# A minibinder for a DUF4327 domain-containing protein

A tryptophan, set in a helix beside a lysine and near a pair of leucines, was the most distinctive residue of the site examined on this DUF4327 domain-containing protein from Cyanophyceae. All structures and binding effects described here came from computational predictions rather than measurements.

Target sequence: MSQQVIHPMVKLQHHVRSLVESNILKPSDSIWKIALLYGNEWHYWKQELLEFGFTMQDPVSELLAVEAWDEE

Starting minibinder, 84 residues: HSSSNSEERIQRLLRAALDALDRVWRRVEARAEGLSAGEIRALAEEEFEEEAEGMSPDEARMARAYFGSFVRILISSIMARRRQ

Backbone model:
């Protein structure tokens, strides 16, 4: 339990997973729907997604499958 | 109970709004080649109003609340793709 830093994208994944469980999002939905739902908060995660290589058309399921967000 | 029913209605409205905006995105993207950002915005507005005619008032209000952000993201995505 020595890892103290929670990557912002882990928080996004948790919230998005909840939206899928609530049927607001589907795993096949494009990521731009997340950007809409987060509105003003989207800028907190936008840079990390782009740097990781995601596009607005990539499916939510690929976002949820990421296990490590640290830079390679 | 009553909180749960309100949440379910909001979720249904939100899902319907997202589906409508998805159709707008696809129609605009298919016709956006060569268009300026302003022309893309005008096209998106036109396609959105057509979609809104097929919605309930509550669904249309929900979708309209997101439309400003939607257009910004749509234009940004199209322009980014053009730059490679």
């Amino acid at each position: 339990m020595s890892q103290q830093v929670i990557h912002p994208m882990v928080k996004l994944q948790h919230h998005v997973r909840s939206l899928v469980e609530s049927n607001i999002l589907k795993p096949s939905d494009s990521i731009w729907k997340i950007a809409l739902l987060y509105g003003n908060e989207w800028h907190y995660w936008k840079q990390e997604l782009l740097e990781f290589g995601f596009t607005m058309q990539d499916p939510v399921s690929e976002l949820l499958a990421v296990e490590a967000w640290d830079e390679e | 109970h009553s909180s749960s029913n309100s949440e379910e209605r909001i979720q249904r409205l939100l899902r319907a709004a997202l589906d409508a905006l998805d159709r707008v995105w696809r129609r605009v993207e298919a016709r956006a080649e060569g268009l300026s950002a302003g022309e893309i915005r005008a096209l998106a507005e036109e396609e959105f109003e057509e979609e809104a005619e097929g919605m309930s008032p509550d669904e249309a209000r929900m979708a309209r609340a997101y439309f400003g952000s939607f257009v910004r993201i749509l234009i940004s995505s199209i322009m980014a793709r053009r730059r490679q």

The binder met the target through the first and third of its three helices. Each design was made from, and compared with, the current lead, meaning the best sequence up to that point.

## The outer contacts of helices 1 and 3

The first design combined Gln11Ala, Ser76Ala and Ser77Tyr. In the starting binder, Gln11 lay against target Ile24 and Ser77 against target Met56, while Ser76 had no steady partner. Against the target, this form was predicted to perform far worse than the starting sequence, which was kept. No reliable bound arrangement emerged, so contacts could not show which mutation, or which combination, was responsible.

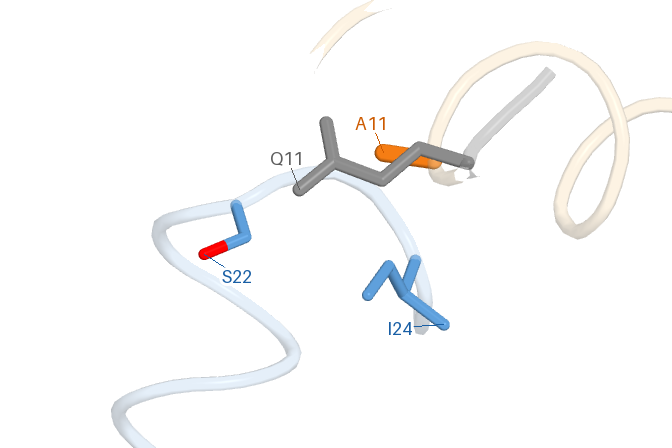
Gln11Ala beside target Ser22 and Ile24, with the old side chain in gray, the new one in orange and target residues in blue. In every panel, a dashed line is a polar contact in that particular model; some don't hold up in repeat predictions, and the text doesn't count them.

The next design carried Asn5Ser, Trp25Arg and Ser69Leu. Binder Trp25 had rested on target Trp32 and Gln57, Ser69 had grazed target Leu36, and Asn5 had made no lasting contact. The model indicated severely impaired binding, and the design was dropped. It could not be placed with confidence, and neither the lost aromatic ring nor the added bulk at position 69 could be singled out.

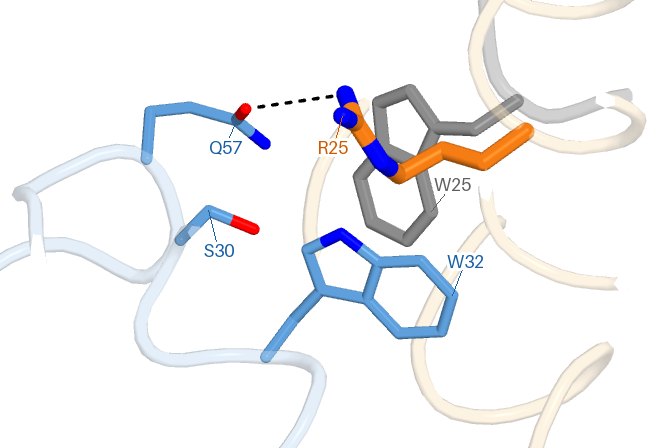
Trp25Arg with target Ser30, Trp32 and Gln57.

Gln11Ala and Ser77Tyr then returned alongside Ile73Leu, which replaced an isoleucine lying against target Ala35 and Leu36. With these mutations, the binder was expected to grip the target more tightly, and it became the current lead. Leu73 kept the isoleucine's partners, Tyr77 reached target Gln57 as well as Met56, and Ala11 only brushed target Ser22 and Ile24. This design differed from the first only at positions 73 and 76. Leucine, which branches farther from the backbone than isoleucine, may have accommodated the tyrosine one turn away, although retaining Ser76 could also have mattered.

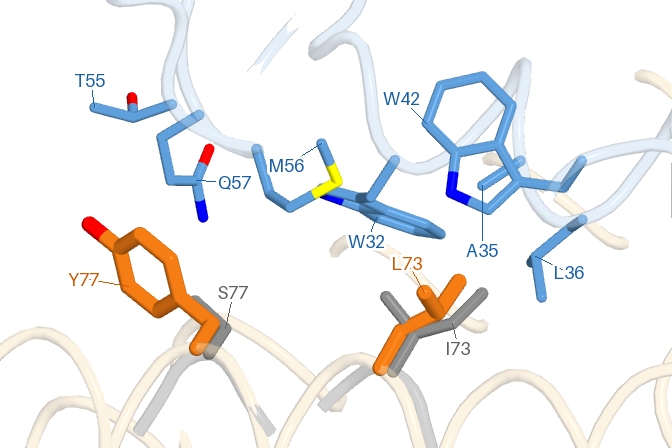
Ile73Leu and Ser77Tyr among target residues including Trp32, Ala35, Leu36, Met56 and Gln57.

Ala37Pro, Glu47Leu and Ser69Asn followed. The first two altered helix 2, away from the interface, while the third replaced the serine that grazed target Leu36. The predicted binding outlook was positive, and all three were carried forward. Asn69 lightly touched target Leu36 and Gly39, the helix 2 residues remained out of contact, and binder Leu21 lost its packing against target Trp32. These changes did not clearly explain the gain.

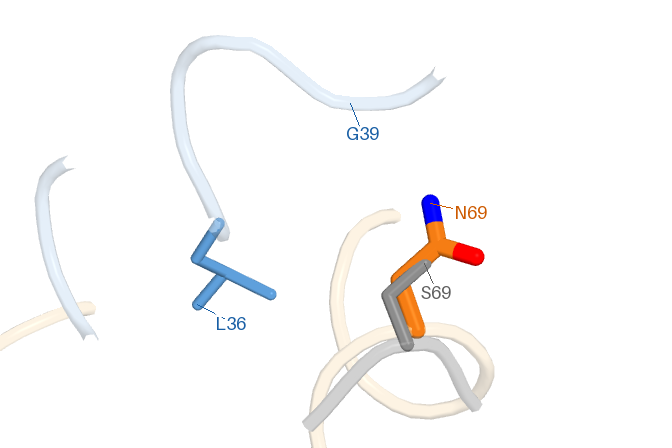
Ser69Asn next to target Leu36 and Gly39.

## The surface around target Trp32 and Leu36

Trp25Arg was next combined with Arg26Lys and Ser76Ala. In the current lead, Trp25 leaned on target Trp32, Ser76 just reached target Lys46, and Arg26 had no steady partner. The variant's predicted affinity sank below that of the current lead, and it was set aside. Arg25 still met target Trp32, and binder Leu18 gained target Leu36. Binder Arg15 moved its hydrogen bond from the backbone of target Ile24 to that of Asn23, losing both a salt bridge with target Asp29 and an unfavorable approach to target Lys33. Arginine may have been a poor substitute for tryptophan in these particular surroundings.

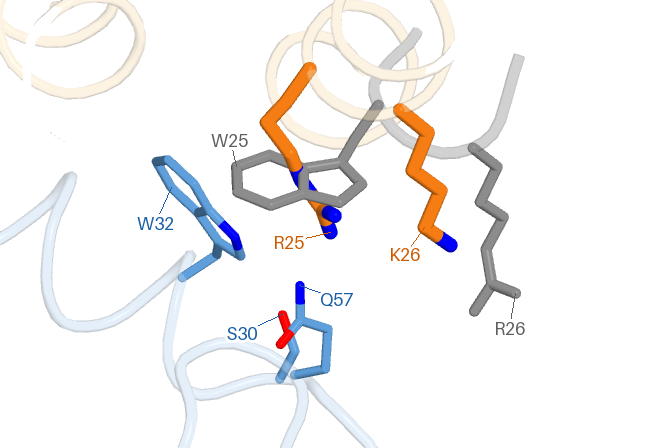
Trp25Arg and Arg26Lys with target Ser30, Trp32 and Gln57.

Another design joined Trp25Arg, again removing the ring that met target Trp32, to Glu33Arg and Leu35Met in a binder loop outside the interface. Carrying these, the protein was predicted to be a weaker binder than the current lead, and it was not kept. Arg25 stayed against target Trp32, binder Arg15 and Leu18 shifted much as before, and binder Asp19 came near the like charge of target Asp29. A similar loss with different companions pointed toward Trp25Arg as the likely cause.

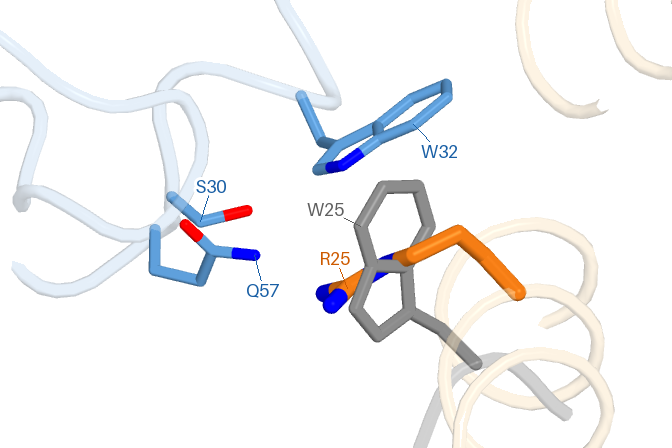
Trp25Arg near target Ser30, Trp32 and Gln57.

Trp25Arg was then paired with Phe70Leu, replacing a helix 3 phenylalanine that had contacted target Trp32 and Leu36. Against the target, this form was computed to perform better than the current lead, and it took that place. Arg25 lay against target Trp32, while Leu70 kept only target Leu36. The shifts at binder Arg15 and Leu18 recurred, but having also appeared in the two preceding designs, they could not alone explain the gain. Positions 25 and 70 were plausibly coupled: the smaller leucine may have left room for the long arginine side chain to settle against the target's indole ring. Phe70Leu was never tried alone, so the credit belonged to the pair.

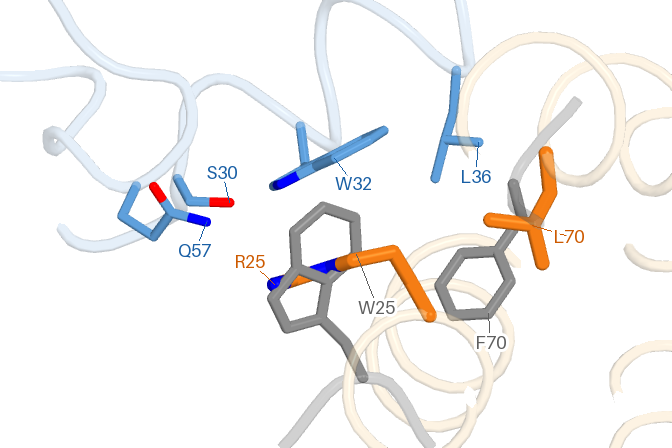
Trp25Arg and Phe70Leu with target Ser30, Trp32, Leu36 and Gln57.

## The middle and tip of helix 1

Leu18Asp, Asp22Thr and Arg25Gln altered successive turns of helix 1. Leu18 had nestled among target Lys33, Leu36 and Leu37, Asp22 had touched target Lys33, and Arg25 had met target Trp32. Once these mutations were made, the binder was expected to hold the target far more loosely, and they were discarded. No dependable complex was obtained. Burying a carboxylate among leucines is generally costly, which made Leu18Asp a reasonable suspect, though its effect was not isolated.

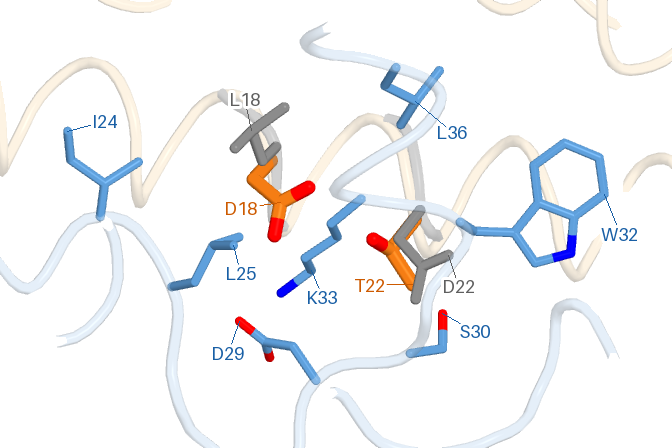
Leu18Asp and Asp22Thr laid onto the earlier design's pose, near target Trp32, Lys33 and Leu36.

Ser6Pro and Leu13Asp changed helix 1 residues that had no steady contact with the target. The model reported essentially unaltered binding, and the current lead stood. Neither new residue engaged the target, and proline was perhaps tolerated because it sat near the start of the helix, where it disturbs backbone hydrogen bonding least.

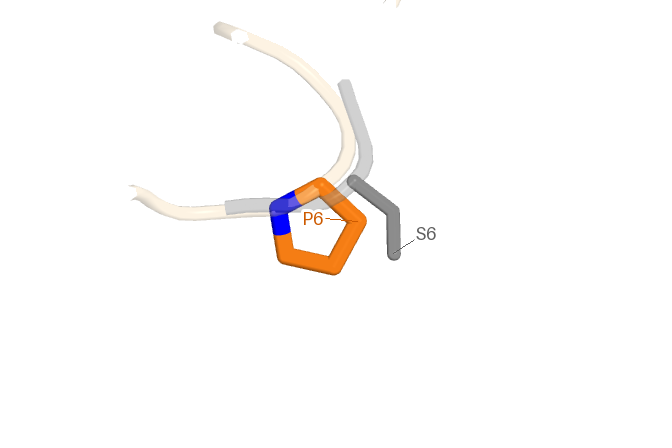
Ser6Pro, with no target residue close enough to be drawn.

## The paired faces of helices 1 and 3 and their surroundings

The next design contained Arg25His, Leu70Phe and Arg72Ala. Arg25 and Leu70 had contacted target Trp32 and Leu36 respectively, and Arg72 had formed a hydrogen bond with target Asn40. The computed outlook for binding was strongly negative, and the design was rejected. Its position on the target was uncertain, leaving both the lost hydrogen bond and crowding by the two rings as possible explanations.

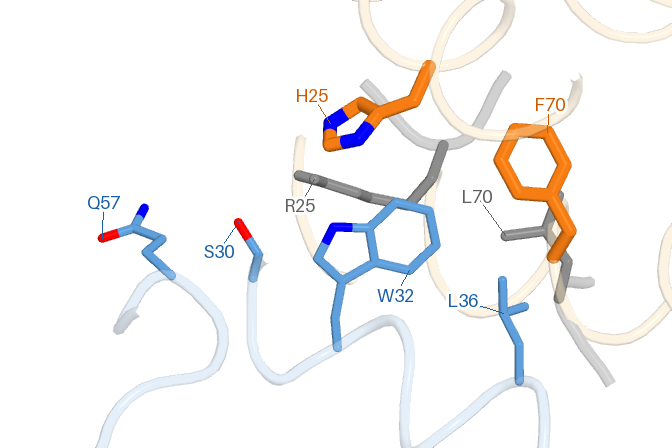
Arg25His and Leu70Phe with target Ser30, Trp32, Leu36 and Gln57.

Asp19Trp, Arg25Phe and Leu70Phe introduced aromatic rings at the same pair of positions and at binder Asp19, which had formed a salt bridge with target Lys33 while lying near target Asp29. Predicted affinity fell far below that of the current lead, which was retained. The model found no convincing placement. The rings may have been too bulky together, and tryptophan could not have preserved the salt bridge.

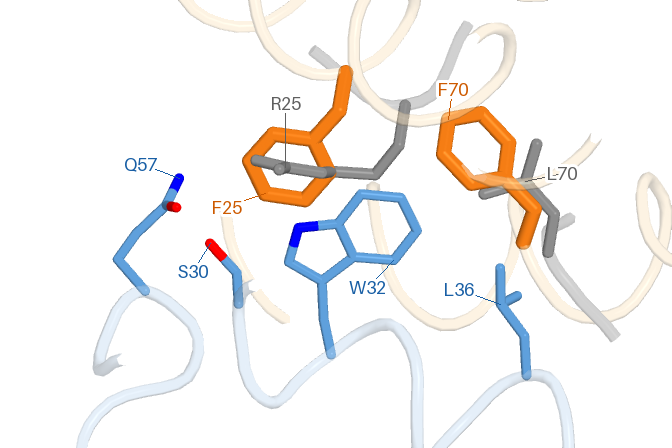
Arg25Phe and Leu70Phe beside target Ser30, Trp32, Leu36 and Gln57.

Leu13Asp was then tried with Gly38Leu in helix 2; neither original residue had a steady target partner. The resulting binder was predicted to be little different from the current lead and did not replace it. Both new side chains stayed clear of the target, which probably explained why such marked chemical changes mattered so little.

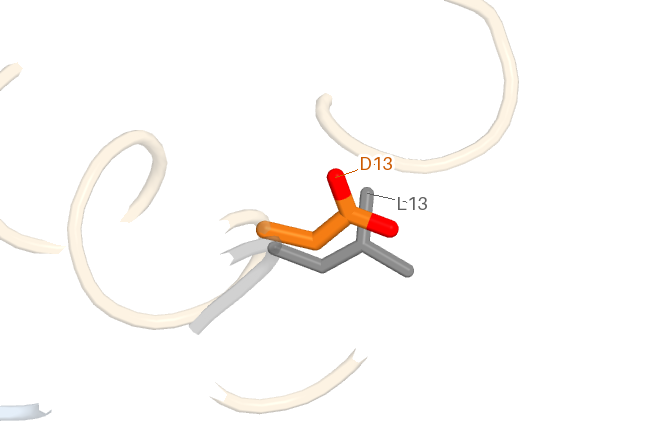
Leu13Asp, with no target residue near enough to show.

Arg15Tyr, Leu70Lys and Leu73Phe involved both contacting helices. Arg15 had hydrogen-bonded to the backbone of target Asn23 and lain along target Ile24 and the like-charged Lys26. Leu70 had met target Leu36, and Leu73 by now sat against target Ala35 and Trp42. This form was predicted to perform much worse against the target and was abandoned. No trustworthy structure resulted, but a lost backbone bond, a charge against a nonpolar surface and extra bulk at position 73 could each have contributed.

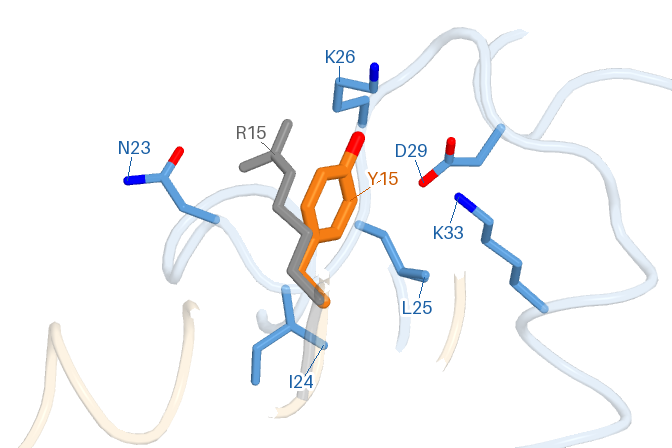
Arg15Tyr laid onto the earlier design's pose, near target Asn23, Ile24 and Lys26.

## The region around target Lys33 and Leu37

Leu18His, Asp19Ala and Arg72Gly replaced the binder's central leucine, its salt-bridge partner for target Lys33 and its hydrogen-bond donor to target Asn40. The calculation returned greatly impaired binding, so none was adopted. The bound geometry remained unresolved. As with aspartate earlier, a polar residue at position 18 may have suited the target's leucines poorly, although the design also removed polar contacts and put a flexible glycine into a helix.

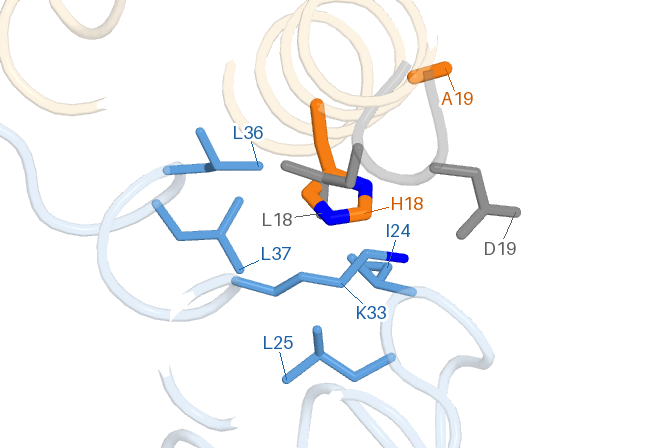
Leu18His and Asp19Ala with target Ile24, Leu25, Lys33, Leu36 and Leu37.

Asp19Trp was next coupled with Tyr66Ile. Asp19 had paired with target Lys33, and Tyr66 had covered target Leu37. With both mutations, the modelled grip was far looser than that of the current lead, which stayed in place. No credible binding mode was found. Isoleucine may have lacked the tyrosine's reach, but every design that removed the charge at position 19 had fared badly, so either mutation could have been responsible.

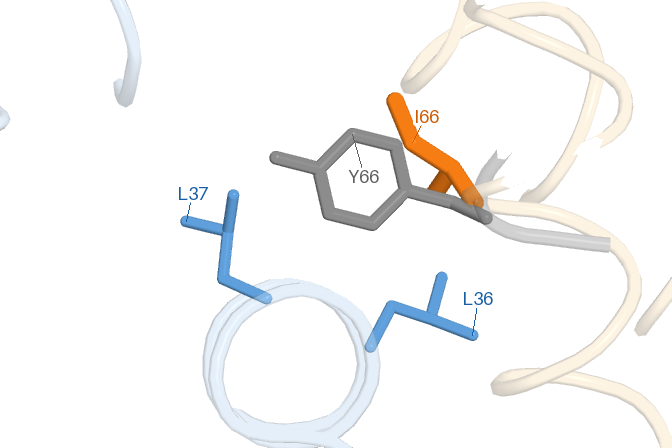
Tyr66Ile laid onto the earlier design's pose, beside target Leu36 and Leu37.

## The periphery and the contacts near target Met56

Leu13Asp, Arg26Lys and Leu35Met brought together helix 1 and loop positions that had no lasting target contacts. The predicted binding outlook was neutral, and the current lead was unchanged. The replacements gained no partners either, consistent with these positions contributing little to recognition.

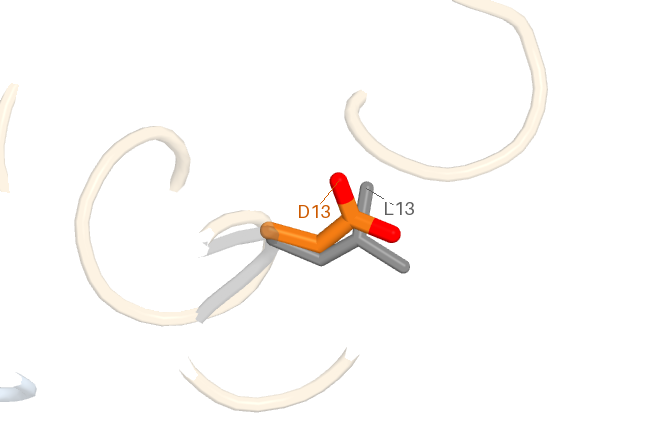
Leu13Asp, with no target residue within drawing distance.

Asp19Glu, Leu21Trp and Tyr77Leu came next. Asp19 had bridged to target Lys33, Leu21 had skimmed target Leu36, and Tyr77 had rested against target Trp32 and Met56. The variant's computed affinity dropped far below that of the current lead, and it was passed over. The complex could not be modelled reliably. Because glutamate preserved the charge at position 19, bulk at 21 or loss of the ring at 77 seemed likelier causes, though the longer acid could not be excluded.

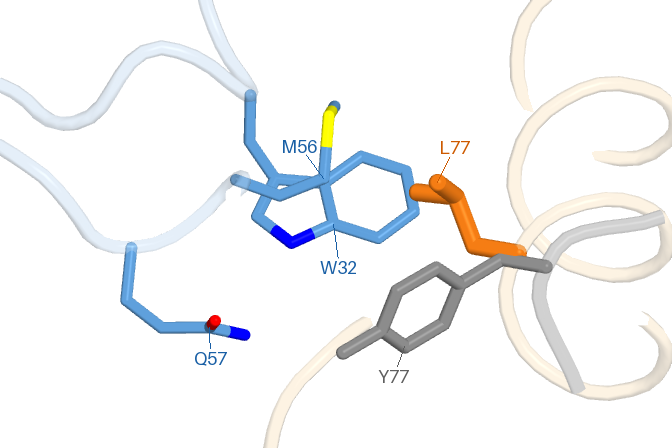
Tyr77Leu laid onto the earlier design's pose, with target Trp32, Met56 and Gln57.

Glu33Arg, Pro57Arg and Ser76Ala altered a binder loop and helix 3. Of the original residues, only Ser76 had reached the target, glancing off its Lys46. Carrying these mutations, the binder was predicted to be about as strong as the current lead, which was kept. None of the new residues made steady contact, suggesting that the serine's light touch was dispensable here.

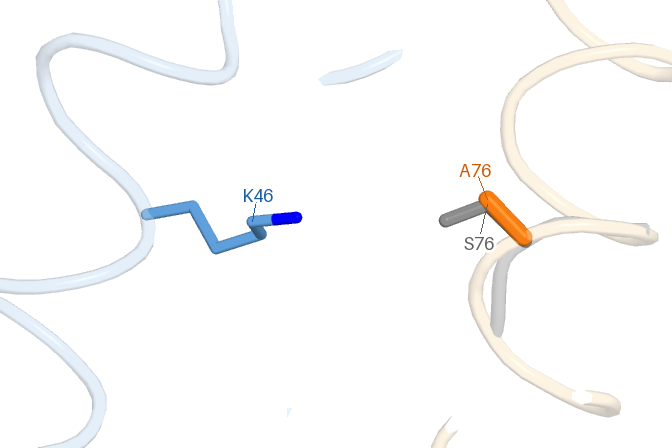
Ser76Ala near target Lys46.

## The interface as a whole

The best design overall was the one produced by pairing Trp25Arg with Phe70Leu, which also inherited Gln11Ala, Ala37Pro, Glu47Leu, Ser69Asn, Ile73Leu and Ser77Tyr. It was predicted to bind far better than the starting sequence, and its interface was modelled with confidence.

Final sequence: HSSSNSEERIARLLRAALDALDRVRRRVEARAEGLSPGEIRALAEELFEEEAEGMSPDEARMARAYFGNLVRLLISYIMARRRQ

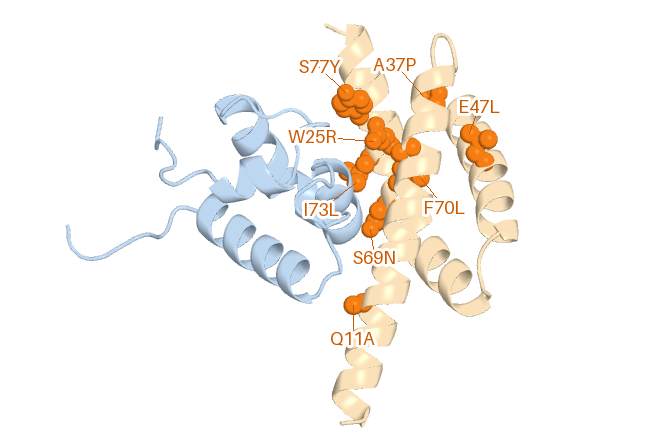
The whole final complex, with the target in pale blue, the binder in pale orange and side chains that differ from the start as orange spheres.

The predictions favored a leucine-rich center on the binder: Leu14 against target Ile24 and Leu37, Leu18 against target Lys33, Leu36 and Leu37, Leu70 against target Leu36, and Leu73 against target Ala35 and Trp42. Tyrosines flanked it, with Tyr66 on target Leu37 and Tyr77 on target Trp32 and Met56, while a small alanine at position 11 sufficed beside target Ile24. Binder Leu74 and Arg25 also met target Trp32, the arginine being favored only in the company of Leu70.

Around this center, the preferred design placed polar side chains. Binder Arg15 and Asn69 hydrogen-bonded to the target backbone at Asn23 and Leu36 respectively, and Arg72 bonded to target Asn40. Binder Asp19 formed a salt bridge with target Lys33, against which binder Asp22 also lay.

The predictions disfavored designs that put polar or charged residues at binder positions 18 or 70, added large rings at 19, 21 or 73, restored phenylalanine at 70 alongside a ring at 25, or gave up Arg15, Tyr66, Arg72 or Tyr77. Since those mutations always came in groups, the cautions applied most firmly to the combinations tried. Binder positions 6, 13, 38 and 57, away from the interface, accepted very different side chains with little predicted effect on binding.